Reshaping a minibinder for ribosomal protein bL21

A lone lysine supplies the only charged side chain in a patch of hydrophobic and polar residues on bL21, a large ribosomal subunit protein from Ehrlichia canis. This patch of strands and loops was the site for a helical minibinder of 80 residues. All structures and outcomes here were predicted by computation, and none was tested experimentally.

Target sequence: MFAVVETGGKQYKVKEQDVIRIEKLNASVGEEVTLSNVIALTDVNNNIVFTQSATVTASVLEQCRNDKIIIFKKKRRKNYRRKNGHRQYMTVLRVIKINNME

Starting binder: SEEEEIQEENENILIMLAVRAHLLAQEVLRGKKEKLPEIRRYLREAERQFRETKKMAPGLRRSVRASIRRARRVIREAAQ

Co-folded model of the target and the binder:
């Protein structure tokens, strides 16, 4: 069973126990959050159902920034073009449960 | 096995193409016809992946096909 959630303008295909990195949410590490913008999920027959009544429960594993690690991967003989100036905060979640509400 | 991993990846690609086409079709139904070139692109790739992805759960395959057909109908009607 999987769900497709939209958050931060992006879509994520998730299953229970998946770890995903999404746009920052205002939550503490260890907190459970509910993602309510579920676009689609699979039913018991593996049919894709487009719904607005499902939610995904996840726990926050980490609050982090994504952009700094990319800069140090290469020898300096190649000119590495950086995106200018903007660092993206990310929230790392573990998917606990996909809830199909009535 | 490597064959199973490739097949699963192809299924994921097809599923996400179908979902994106569905979302864009909803935008066209709301009046955003400037999205038509983007829907056509996603549908073209979804149809290609659908033909190439032979091994898929039958219920999932039917749902993907239906989603593609619905989005194609939206495009056809909006282009009149």
């Amino acid at each position: 069973m999987f769900a497709v959630v939209e958050t931060g303008g992006k879509q994520y295909k998730v299953k229970e126990q998946d770890v995903i990195r999404i746009e920052k949410l205002n939550a503490s590490v260890g907190e459970e959050v509910t993602l309510s913008n579920v676009i689609a999920l699979t039913d018991v027959n593996n049919n894709i159902v487009f719904t607005q009544s499902a939610t995904v429960t996840a726990s926050v594993l980490e609050q982090c920034r994504n952009d700094k690690i990319i800069i140090f991967k290469k020898k300096r003989r190649k000119n590495y073009r950086r995106k200018n100036g903007h660092r993206q905060y990310m929230t790392v979640l573990r998917v606990i449960k996909i809830n199909n509400m009535e | 096995s490597e064959e199973e991993e490739i097949q699963e990846e192809n299924e994921n690609i097809l599923i996400m193409l179908a979902v994106r086409a569905h979302l864009l079709a909803q935008e066209v139904l709301r009046g955003k016809k400037e999205k038509l070139p983007e829907i056509r692109r996603y549908l073209r790739e979804a149809e290609r992946q659908f033909r190439e992805t032979k091994k898929m759960a039958p219920g999932l395959r039917r749902s993907v096909r239906a989603s593609i057909r619905r989005a194609r109908r939206v495009i056809r009607e909006a282009a009149q």

At the start, the binder's first helix lay across the target's Phe2, Val4, Gln11, Lys13, Ile39 and Phe50. Its third helix and the preceding loop met target Asn46, Asn47 and Ile48. Every swap was made in the binder.

The first design, with Asn12 to Asp, Ile15 to Lys, Gly59 to Thr and Ser63 to Gln, was predicted to engage the target far less strongly than the start. It could not be placed reliably, so its contacts were unknown. Ile15 had rested on target Phe2, and Ser63 had hydrogen-bonded to the backbone of target Ile48. Charge at the former or bulk at the latter may have been disruptive. The swaps were dropped.

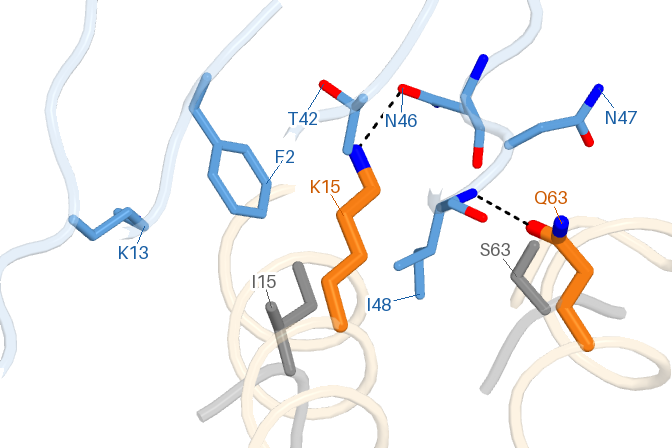
Ile15 to Lys and Ser63 to Gln near target Phe2, Lys13 and Ile48, with old side chains gray, new ones orange and target residues blue. Dashes in these pictures mark polar contacts in a single prediction; a bond that most other predictions lack is treated as absent in the text.

Pairing Asn12 to Asp with Ala57 to Glu gave a better predicted binder than the start. On the first helix, Asp12 replaced a hydrogen bond to target Lys13 with a salt bridge, matching opposite charges. In the loop, Glu57 hydrogen-bonded to target Asn46, which alanine had simply leaned against. Either could have helped, and both were kept.

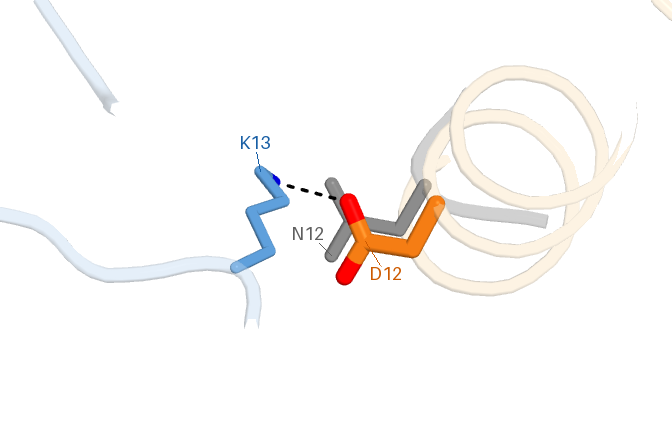
Asn12 to Asp beside target Lys13.

With Leu23 to Tyr and Leu60 to Gln, the modelled interaction was undermined relative to the best design so far. Leu23 had fitted against target Gln11 and Ile39, whereas tyrosine only grazed target Glu6, suggesting a poor fit for the ring. On the third helix, Gln60 kept the backbone hydrogen bond to target Asn46 but lost target Phe2. Binder Glu57 also lost its hydrogen bond. Neither swap was retained.

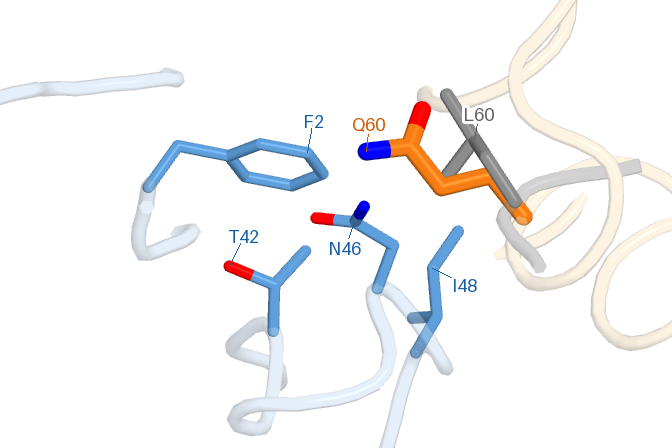
Leu60 to Gln among target Phe2, Thr42, Asn46 and Ile48.

The design with Asp12 to Trp and Leu60 to Lys was predicted to engage the target far less strongly than the best so far, and was discarded. No dependable structure of the complex emerged to explain this. The swaps removed the acidic partner of target Lys13 and put a charge where leucine had touched the target's hydrophobic Phe2 and Ile48.

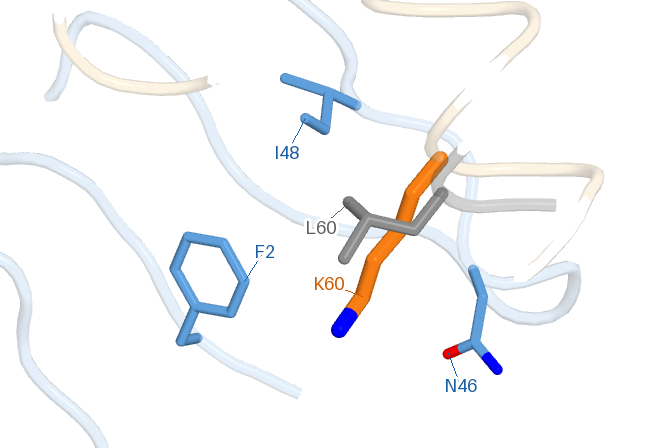
Leu60 to Lys near target Phe2, Asn46 and Ile48.

Glu3 to Gln, Ala21 to Leu and Leu60 to Thr made a better predicted binder than the best design so far, and all were carried forward. Thr60 gave up target Phe2 but still touched target Ile48, and its hydroxyl added a hydrogen bond to the backbone of target Asn46. Positions 3 and 21, on the first helix, had no lasting target contact, and some packing elsewhere was lost, so the source of the gain was uncertain.

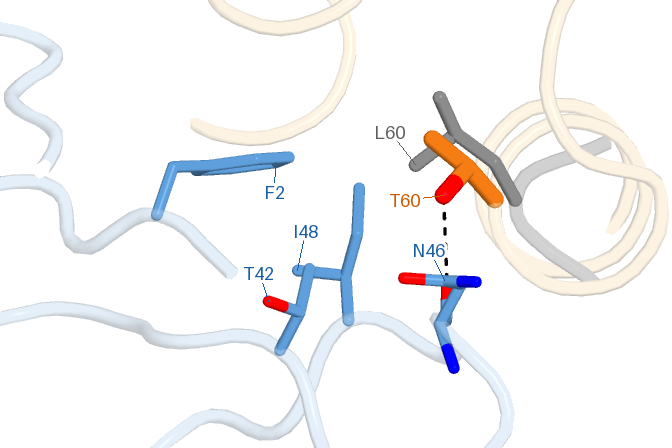
Leu60 to Thr among target Phe2, Thr42, Asn46 and Ile48.

After the reversions Asp12 to Asn, Glu57 to Ala and Thr60 to Leu, the computed interaction was essentially undisturbed. Asn12 hydrogen-bonded to target Lys13 again, Leu60 regained target Phe2, and binder Ile15 reached target Ile48, while Ala57 scarcely met target Asn46. Added packing may have offset the lost polar contacts. The best design so far kept Asp12, Glu57 and Thr60.

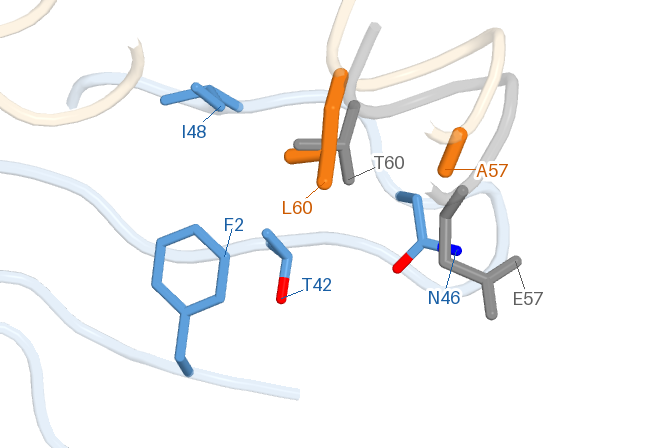
Thr60 to Leu and Glu57 to Ala near target Phe2, Asn46 and Ile48.

A design combining Ile6 to Arg, Glu34 to Asp, Val64 to Ile and Ser67 to Ile was predicted to engage the target more strongly than the best so far, and replaced it. Ile64 settled against target Ile48, which the shorter valine had hardly reached, and Ile67 made a new contact with target Phe50. Positions 6 and 34 stayed off the interface. More hydrophobic surface along the third helix was a plausible cause, though it was not isolated.

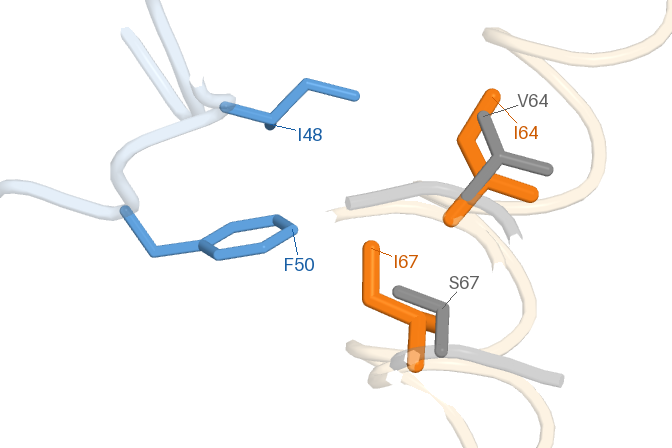
Val64 to Ile and Ser67 to Ile beside target Ile48 and Phe50.

Glu11 to Ala with Lys33 to Arg yielded a slightly better predicted binder than the best design so far, and both swaps stayed. These positions, on the first and second helices respectively, made no persistent target contact before or after, so the contacts did not explain the small gain.

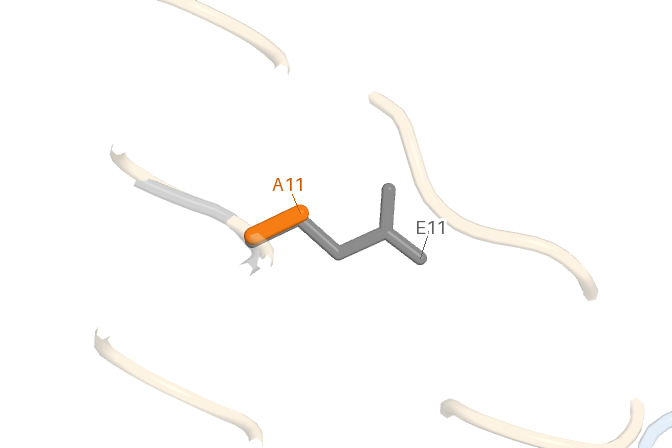
Glu11 to Ala, with no target residue near enough to show.

Under Asp12 to Asn and Ile67 to Ser, the modelled interaction stayed about level with the best design so far, which was retained. The salt bridge to target Lys13 became a hydrogen bond, Ser67 only brushed target Phe50, and binder Ile64 slipped off target Ile48. Evidently neither the charge pair nor the added packing was essential.

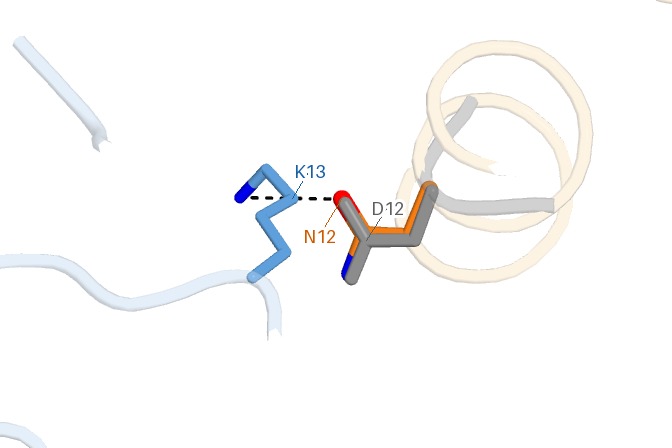
Asp12 to Asn beside target Lys13.

The design with Asp12 to Tyr and Thr60 to Glu was expected to engage the target about as strongly as the best so far, and was not adopted. Tyr12 lay against target Lys13 without a salt bridge, as an aromatic ring can along a lysine's carbon chain. Glu60 preserved the backbone bond to target Asn46 and the contact with target Ile48, so a charge could be accommodated there.

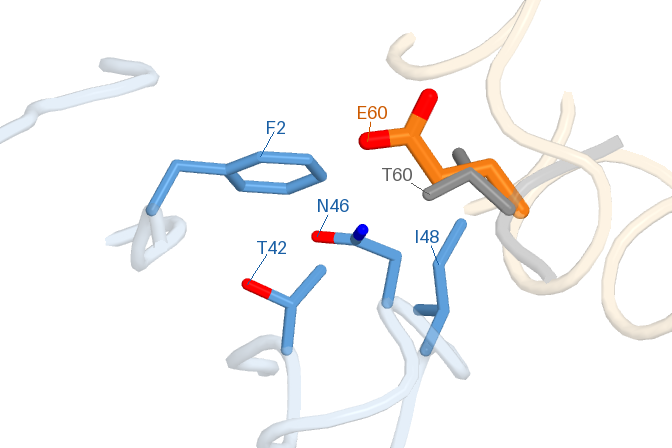
Thr60 to Glu among target Phe2, Thr42, Asn46 and Ile48.

Swapping the binder's own Phe50 to Tyr, along with Glu57 to Ala and Thr60 to Leu, gave about as good a predicted binder as the best design so far. Tyr50, on the second helix, stayed clear of the target. Ala57 still touched target Asn46, and Leu60 traded threonine's extra hydrogen bond for contact with target Phe2, apparently an even exchange. These swaps were left behind.

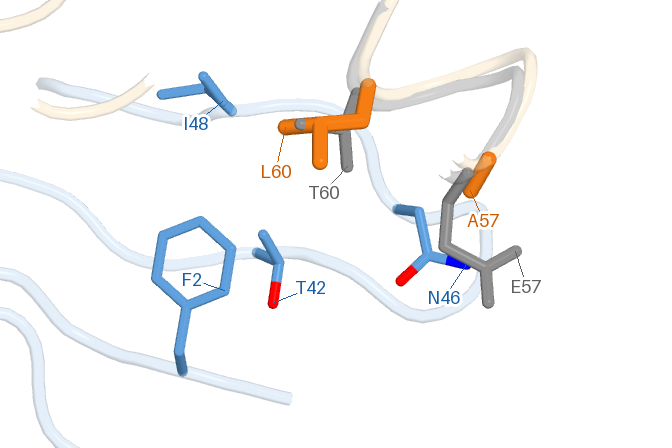
Thr60 to Leu and Glu57 to Ala with target Phe2, Thr42, Asn46 and Ile48.

With Met16 to Trp and Glu57 to His, the predicted interaction was undermined, and the best design so far stood. Trp16 kept methionine's contacts with target Val4, Gln11 and Lys13 and added target Tyr12. However, binder Asp12 and Ile15 lost their packing against target Lys13, and binder Val19 left target Phe50. His57 still met target Asn46. The bulky indole may have pushed its first-helix neighbours away.

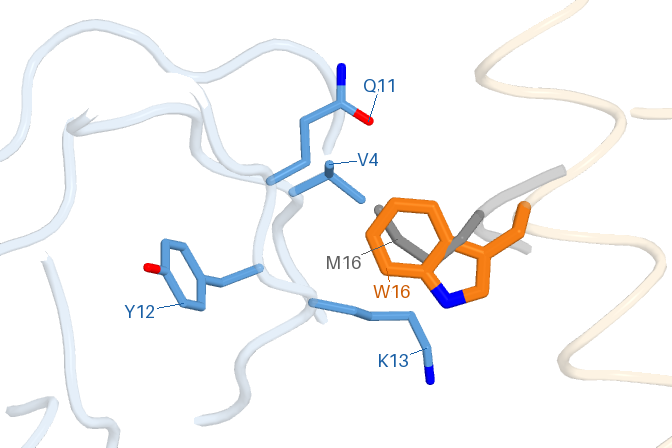
Met16 to Trp among target Val4, Gln11, Tyr12 and Lys13.

The design carrying His22 to Tyr, Glu52 to Lys and Ile64 to Val was computed to engage the target about as strongly as the best so far. On the first helix, Tyr22 rested on target Phe50 as histidine had, one ring replacing another. Lys52, on the second helix, made no stable contact, and Val64 largely withdrew from target Ile48. None was carried forward.

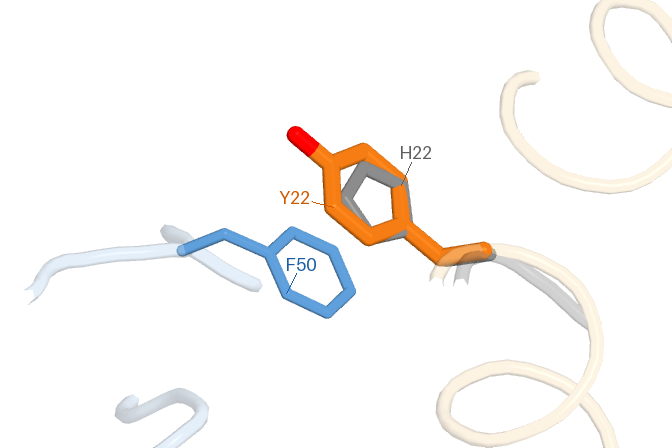
His22 to Tyr beside target Phe50.

His22 to Tyr, Glu57 to Asn, Gly59 to Tyr and Ser63 to Met produced a far worse predicted binder than the best design so far, and were dropped. New contacts formed, including hydrogen bonds from Asn57 to target Asn46 and Asn47, but binder Thr60 lost its backbone-to-backbone bond with target Asn46. Since Tyr22 had been tolerated, the likelier cause was bulk at the formerly small positions 59 and 63, pressed against target Asn47 and Ile48.

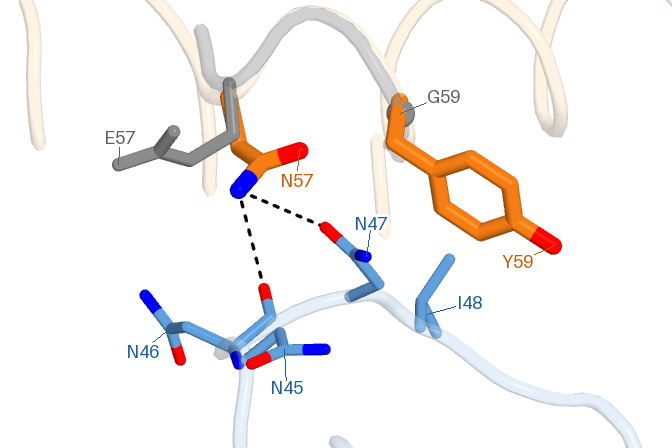
Glu57 to Asn and Gly59 to Tyr near target Asn45, Asn46, Asn47 and Ile48, with the old binder overlaid on the new pose.

With His22 to Phe and Thr60 to Asp, the modelled interaction was severely undermined relative to the best design so far, and neither swap was kept. Phe22 still met target Phe50. Asp60 held the backbone bond to target Asn46 but lost threonine's extra one, while binder Met16 lost target Gln11 and Lys13, and binder Glu57 lost target Asn46. Aspartate may hold its charge closer to the target backbone than the tolerated glutamate does, although Phe22 could have contributed.

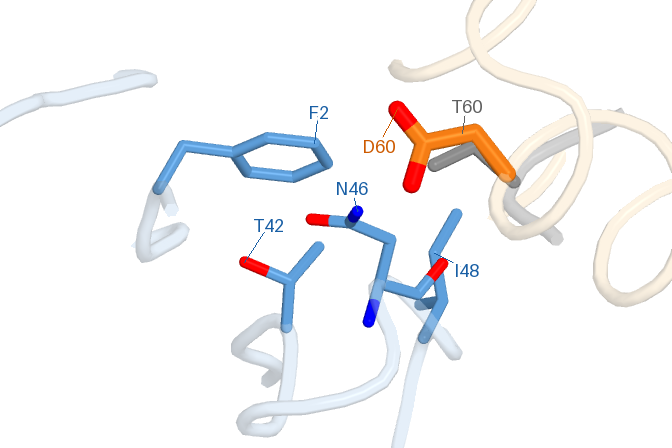
Thr60 to Asp among target Phe2, Thr42, Asn46 and Ile48.

The best design overall was the one completed by Glu11 to Ala and Lys33 to Arg. It also carried Gln3, Arg6, Asp12, Leu21, Asp34, Glu57, Thr60, Ile64 and Ile67. It was predicted to bind far better than the start, with a confidently modelled interface.

Final binder: SEQEERQEENADILIMLAVRLHLLAQEVLRGKRDKLPEIRRYLREAERQFRETKKMEPGTRRSIRAIIRRARRVIREAAQ

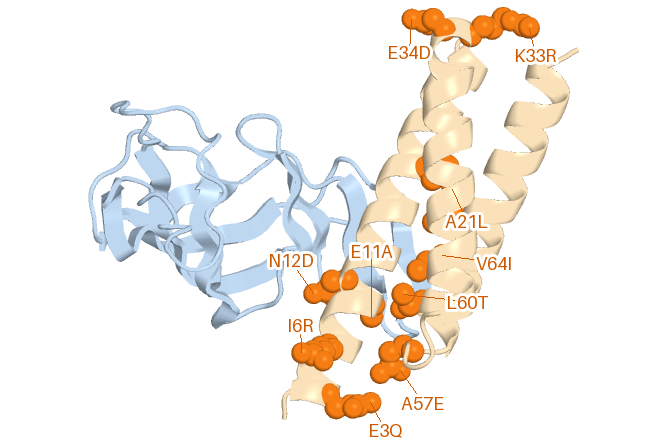
The final complex, with the target pale blue, the binder pale orange and side chains that differ from the start as orange spheres.

For this target, the predictions favored a first helix with moderately sized hydrophobic side chains, Ile15, Met16, Val19 and Leu23, covering target Phe2, Val4, Ile39 and Phe50. Histidine or tyrosine suited binder position 22, beside target Phe50, and binder Arg20 hydrogen-bonded to target Gln11. Binder Asp12 paired with target Lys13, though designs with asparagine or tyrosine there did about as well.

On the third helix, they favored keeping the backbone bond between position 60 and target Asn46, with threonine, leucine or glutamate as the side chain, and small residues at 59 and 63. Isoleucines at 64 and 67 extended the packing over target Ile48 and Phe50 without being indispensable. The binder changes to avoid, each seen only alongside other swaps, were lysine at 15, large rings at 16 or 23, bulk at 59 or 63, and aspartate, lysine or glutamine at 60.